# Designing a nanobody against a DUF4325 domain-containing protein

The target was a DUF4325 domain-containing protein from a Deltaproteobacteria bacterium.

Target sequence: MARRARIWTWDRGNRLLDMDGPAALLAPVLETVLNGGLWREFKKFPSDTLNRLLPRVAVPSNIRRLVEIWIEEHQRAAA

Starting nanobody, numbered sequentially rather than by an antibody scheme: QVQLVESGGGLVQSGDSLRLSCTASGRTSDLLLMGWYRQAPGKRRELVADIFPGDLILYADSVKGRFTISRDNTKDTVYLQMNSLKPEDTAVYYCNARTTSRSGRYWGKGTQVTVSS

Every structure and binding outcome here is a computed prediction, with no experimental measurement behind it.

## CDR2 and CDR3 against the target helices

The first variant carried D50I in CDR2, where the binder's D50 lay against the target's E73, acid beside acid. Put simply, D50I left the binder predicted to stick about as tightly as before, and the parent sequence, meaning the best design so far, stayed unchanged. I50 still touched E73, and binder L32 gained target L66, but contacts with target R76 and A77 were lost. Those losses may have offset any relief of charge repulsion.

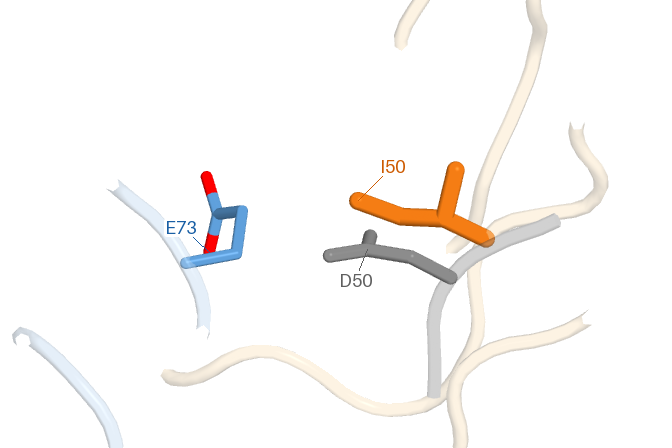
D50I beside target E73, with the old side chain in gray, the new one in orange and the target in blue. Throughout, dashed lines are the polar contacts of just the one model drawn; some don't hold up in repeat predictions, and the text doesn't count them.

P53T/T100Q changed a CDR2 proline that grazed target L66 and a CDR3 threonine that grazed target R65. This variant's predicted binding was stronger than that of the parent sequence, and both edits were carried forward. T53 remained marginal to the interface, while Q100 rested against target N62 and R65 and hydrogen-bonded to R65 through its own backbone. The longer reach of glutamine is a plausible explanation, although neither edit was tested alone.

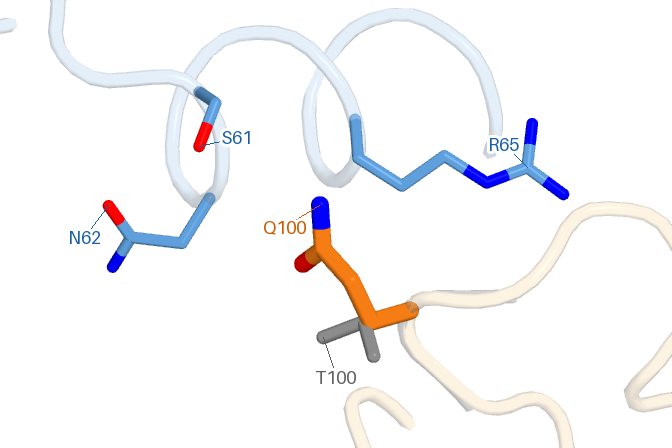
T100Q with target S61, N62 and R65.

D50Y/F52L altered the CDR2 acid next to target E73 and a phenylalanine that covered target L66, I69 and W70. After these edits, the binder was expected to bind far more loosely, and both were dropped. The variant could not be placed reliably on the target, so its contacts were unknown. Crowding by tyrosine or the loss of the aromatic ring at 52 could each have contributed.

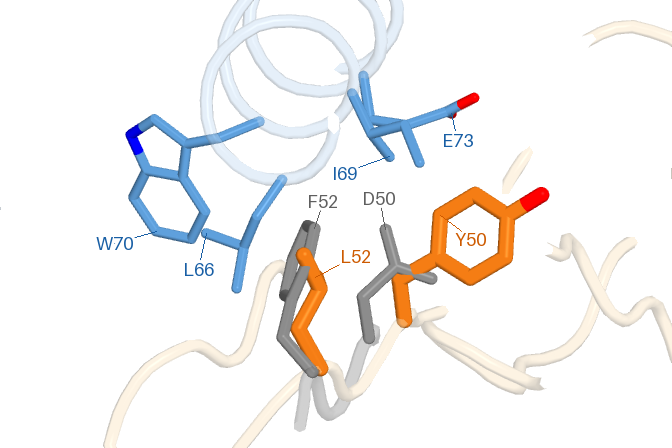
D50Y/F52L with target L66, I69, W70 and E73.

G54N added a side chain to a CDR2 position that had only brushed target W39. Its effect on computed binding was positive, and it joined the parent sequence. N54 lay against both W39 and L66 of the target. An amide can rest against nonpolar groups despite being polar, so the gain probably came from covering surface that glycine had left open.

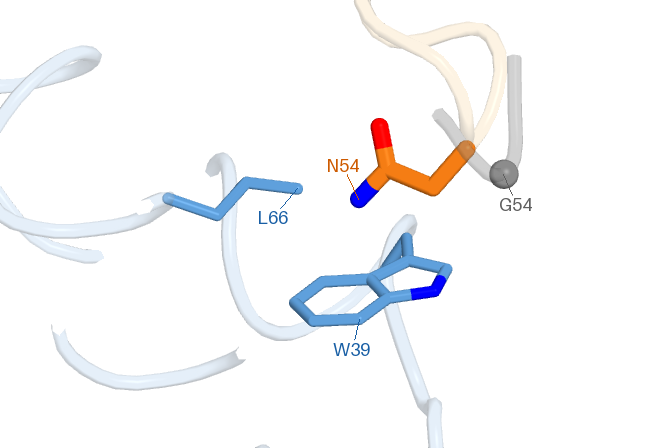
G54N with target W39 and L66.

## The surface around target I69, W70 and E73

L58R/Y59N edited the far end of CDR2, where L58 touched target W70, E73 and H74, and Y59 just reached target A77. In short, the pair made the modelled binder stick less tightly and was discarded. R58 formed a salt bridge with E73 and a hydrogen bond to its backbone, but gave up W70. N59 made no lasting contact, and framework L47 lost target R76 and A77. The new polar bonds apparently did not repay the lost packing.

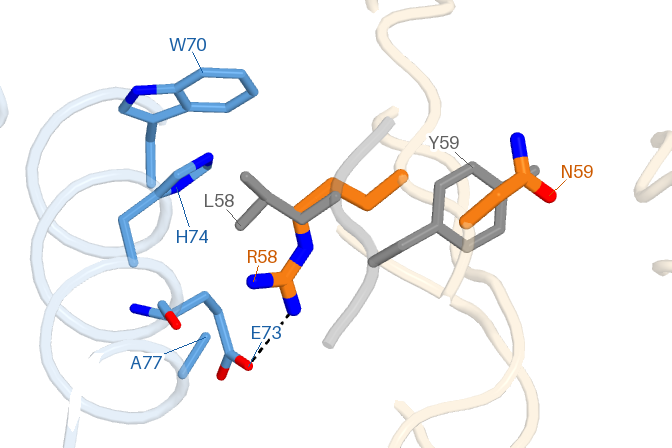
L58R/Y59N with target W70, E73, H74 and A77.

L33I/F52M replaced a CDR1 leucine touching target I69 and the CDR2 ring over target L66, I69 and W70. Binding for this variant was computed to be far weaker than that of the parent sequence, which was retained. Both new residues kept the same partners, so the contacts did not explain the loss. Shape may have mattered, since isoleucine branches closer to the backbone than leucine and methionine is more flexible than a flat ring.

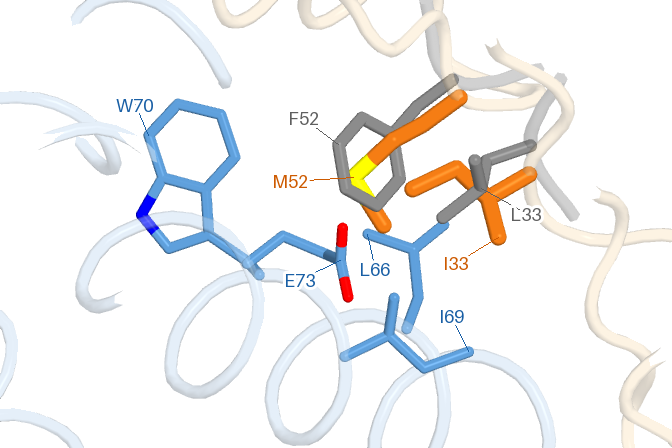
L33I/F52M with target L66, I69, W70 and E73.

Y59F/R105L removed the hydroxyl from the CDR2 tyrosine near target A77 and replaced a CDR3 arginine that paired with target E73 while lying close to the positive target R76. After these edits, the binder was predicted to bind more loosely, and neither was kept. F59 skimmed A77 as tyrosine had, but L105 found no stable partner. This suggested that the salt bridge had been worth more than any repulsion from R76 cost.

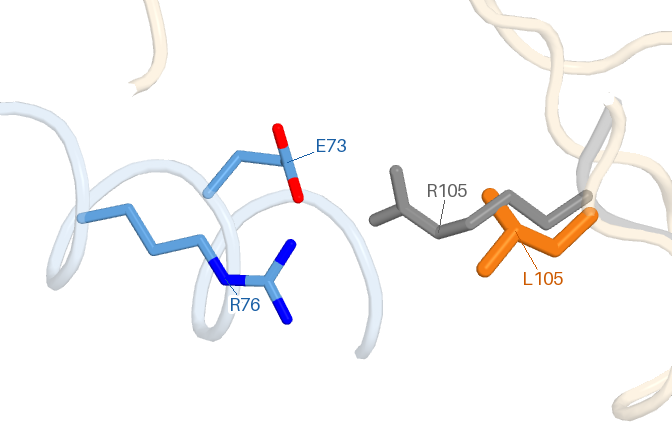
R105L with target E73 and R76.

L32F/L33T changed neighbouring CDR1 leucines, both touching target I69, with L32 also against target R65. The effect on predicted binding was strongly negative, and the parent sequence stood. F32 spread across target N62, R65, L66 and I69, and T33 still met I69. Elsewhere, binder L47 lost target R76, binder D50 lost its packing against target E73, and binder Q100 lost a hydrogen bond to the backbone of target S61. The larger ring may have shifted the binder, or threonine may have suited I69 poorly.

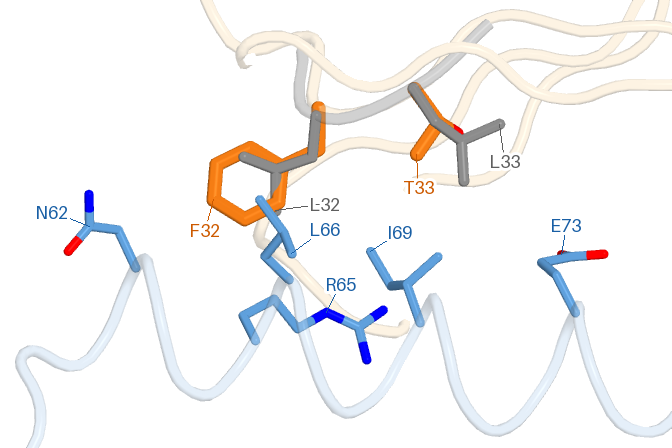
L32F/L33T with target N62, R65, L66, I69 and E73.

## CDR2 and the target tryptophans

N54G/L58N restored glycine where asparagine had met target W39 and L66, and replaced the leucine lying on target W70, E73 and H74. Put simply, the modelled binder stuck far less tightly, and the edits were set aside. G54 hardly reached W39, and N58 kept W70 and H74 but lost E73. The backbone of binder I57 gained a hydrogen bond to target K43, while binder L47 and D50 lost packing. Undoing the favorable G54N probably hurt, and a polar residue at 58 may have added to the cost.

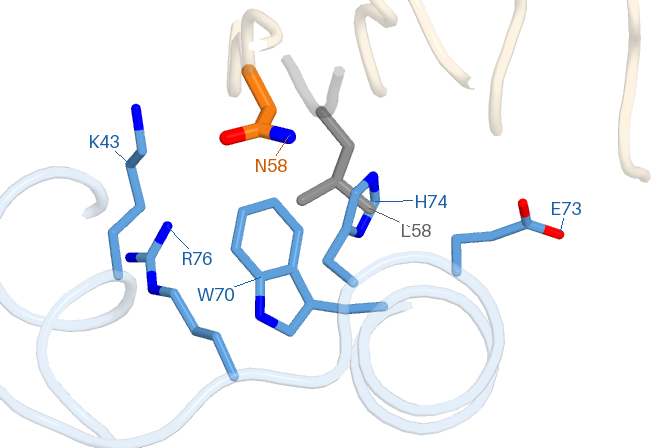
L58N with target K43, W70, E73, H74 and R76.

L56Y enlarged a CDR2 leucine nestled among target W39, F42, K43 and W70. This variant's computed binding was far weaker than that of the parent sequence, so leucine stayed. Y56 hydrogen-bonded to the backbone of target W39 and R40 and kept most of the old neighbours, but no longer touched F42. The likely reading is that leucine fitted this hydrophobic site in a way the longer, flatter tyrosine could not, even with added hydrogen bonds.

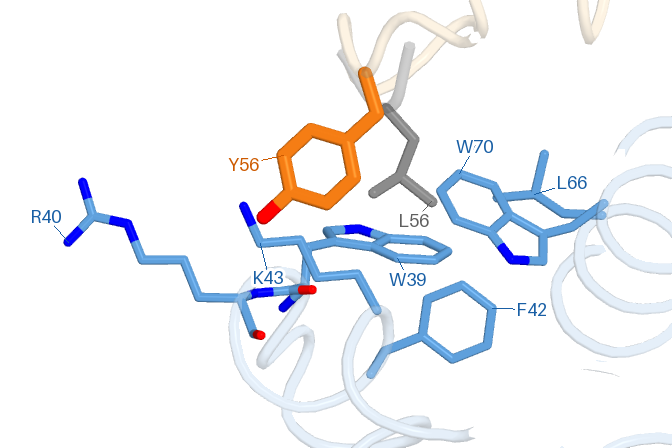
L56Y with target W39, R40, F42, K43, L66 and W70.

## CDR3 and the target glutamates

R98M/Q100I made a pair of CDR3 residues nonpolar. R98 had formed salt bridges with target E72 and E73 and leaned on I69, close to the positive R65, while Q100 had contacted target S61, N62 and R65. After these edits, the binder was expected to bind far more loosely, and they were not adopted. No dependable bound arrangement emerged. Methionine cannot form salt bridges and isoleucine has no side-chain hydrogen bonds, so lost polar pairing was a reasonable suspect.

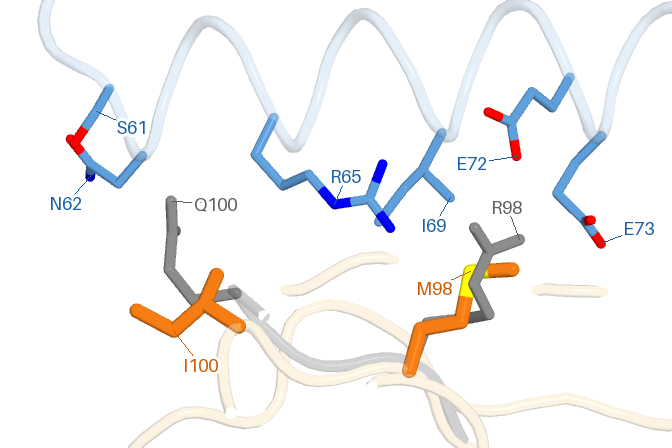
R98M/Q100I laid onto the parent sequence's pose, with target S61, N62, R65, I69, E72 and E73.

L32P/R105G replaced the CDR1 leucine on target R65 and I69 and the CDR3 arginine paired with target E73. The predicted effect on binding was strongly negative, and the parent sequence was unchanged. The binder's placement was again too uncertain to read contacts from. Besides removing a hydrophobic contact and a charge, the edits may have disturbed the loops, because proline restricts a backbone and glycine loosens it.

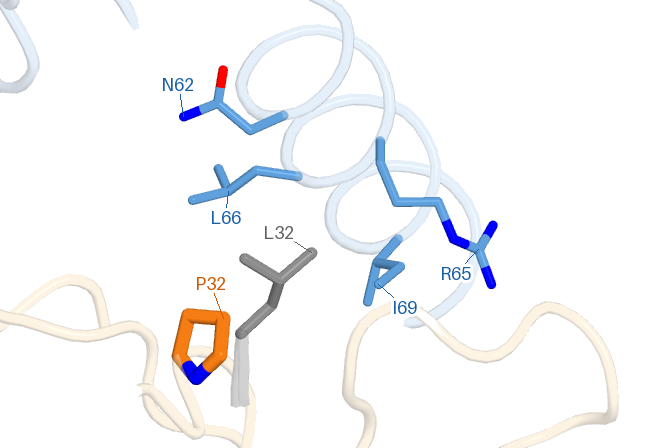
L32P laid onto the parent sequence's pose, with target N62, R65, L66 and I69.

## Along the target from R65 to A77

F52M/N54L changed the CDR2 ring over target L66, I69 and W70 and the asparagine against target W39 and L66. In short, the binder was predicted to stick less tightly, and both edits were dropped. The new residues kept those partners and binder L33 gained target E73, so the contacts offered no clear cause. Both variants containing M52 had fared worse, consistent with a preference for phenylalanine, though neither isolated that edit.

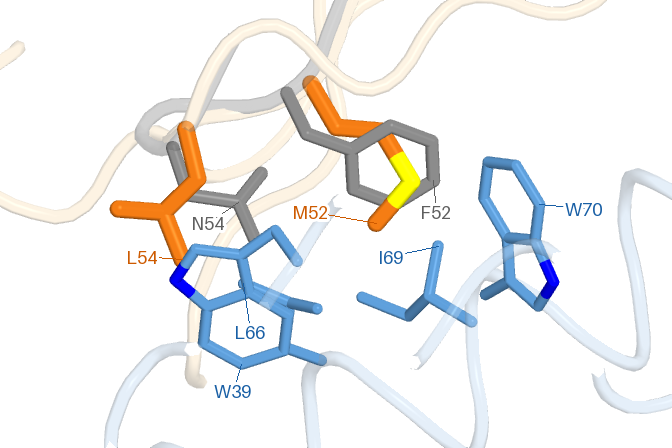
F52M/N54L with target W39, L66, I69 and W70.

L58I/R102H replaced the CDR2 leucine on target W70, E73 and H74 and a CDR3 arginine that paired with target E68 but sat near target R65. Modelled binding for this variant was stronger, and it became the parent sequence. I58 kept the same partners. H102 gave up the salt bridge and hydrogen-bonded to R65 through its backbone, while binder Q100 lost its hydrogen bonds to target S61 and R65. Mostly neutral histidine may have eased repulsion from R65, or isoleucine may have fitted better.

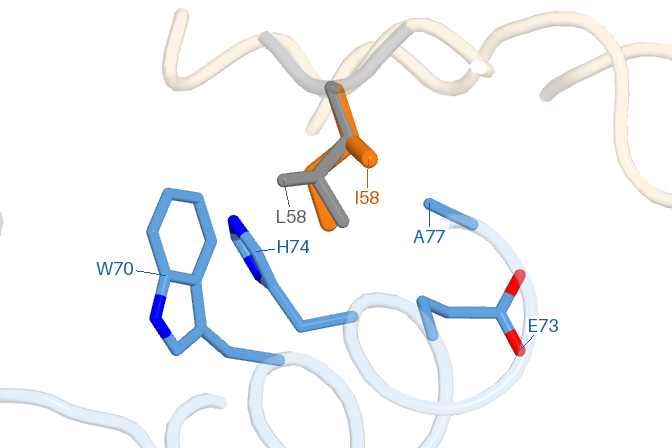
L58I with target W70, E73, H74 and A77.

Y59V/T99S shrank the CDR2 tyrosine skimming target A77 and a CDR3 threonine whose backbone hydrogen-bonded to target R65. After these edits, the binder was expected to bind much as before, and the parent sequence was kept. V59 still grazed A77, S99 preserved the hydrogen bond, and framework L47 gained target E73. A peripheral contact and a backbone bond presumably asked little of these side chains.

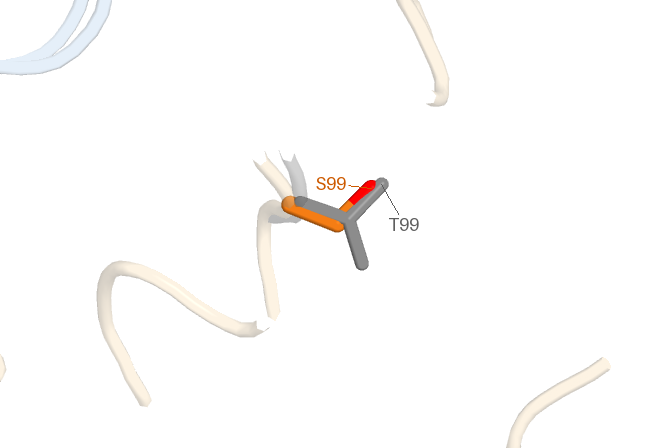
T99S, with no target residue near enough to be drawn.

L32S/H102R put a small polar residue in place of the CDR1 leucine on target R65 and I69, and restored arginine where the histidine's backbone had bonded to R65. The computed effect on binding was strongly negative, and neither edit was retained. S32 scarcely reached I69, and binder F52 lost target L66. R102 again sat near R65, without regaining target E68. Lost hydrophobic cover and renewed repulsion could both have contributed.

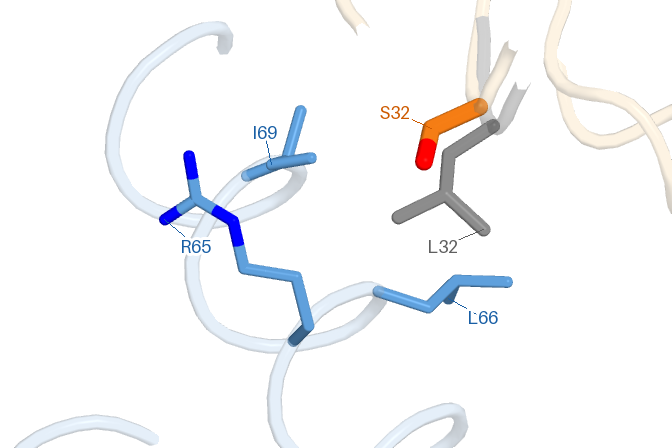
L32S with target R65, L66 and I69.

F52Y/T53S added a hydroxyl to the CDR2 ring over target L66, I69 and W70, and trimmed the threonine that brushed L66. Put simply, the modelled binder stuck less tightly, and the parent sequence stayed. Y52 held I69 and W70 but lost L66, and S53 had no consistent contact, although the backbone of binder Q100 regained its bond to target R65. Weaker coverage of L66 was a plausible cause, perhaps because the ring moved to accommodate its hydroxyl.

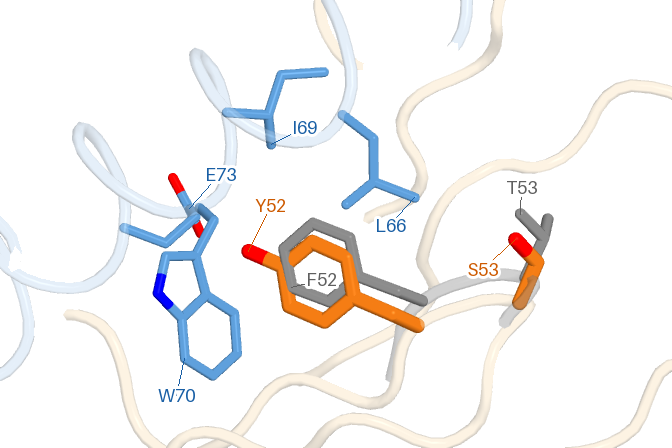
F52Y/T53S with target L66, I69, W70 and E73.

## The interface as a whole

The best design carried P53T/G54N/L58I/T100Q/R102H. It was predicted to bind far better than the starting nanobody, and its interface was modelled with confidence.

Final sequence: QVQLVESGGGLVQSGDSLRLSCTASGRTSDLLLMGWYRQAPGKRRELVADIFTNDLIIYADSVKGRFTISRDNTKDTVYLQMNSLKPEDTAVYYCNARTQSHSGRYWGKGTQVTVSS

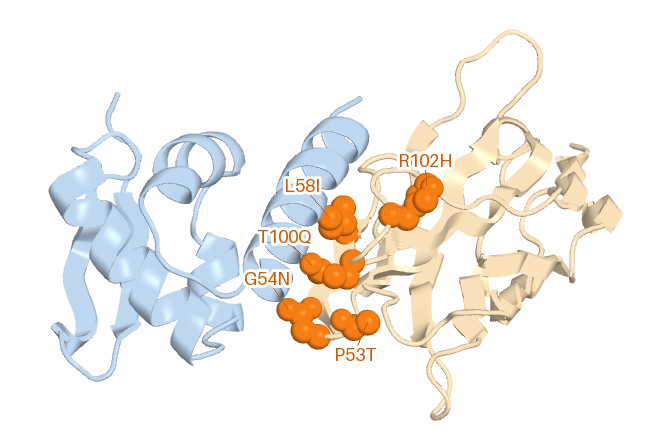
The final complex, with the target in pale blue, the binder in pale orange and the side chains that differ from the start as orange spheres.

The predictions favored a binder with closely fitted hydrophobic side chains: L32 on target R65 and I69, F52 across target L66, I69 and W70, L56 among target W39, F42, K43 and W70, and isoleucine or leucine at 58 against target W70, E73 and H74. Beside target W39, they preferred asparagine to glycine at 54. The preferences at 54 and 56 rested on single edits, whereas the others were inferred from paired ones.

Around that core, they favored binder R98 and R105 facing target E72 and E73, where the unedited framework Y37 also hydrogen-bonded to E73. Near target R65, they favored polar, largely uncharged residues such as binder Q100 and H102. Binder positions 59 and 99 tolerated smaller side chains, and 50 tolerated isoleucine.

The predictions argued against replacing L32 or F52, putting tyrosine at 56, making 58 polar or charged, or removing the arginines at 98 and 105. Extra hydrogen bonds or salt bridges did not rescue the variants that gave up hydrophobic fit to make them.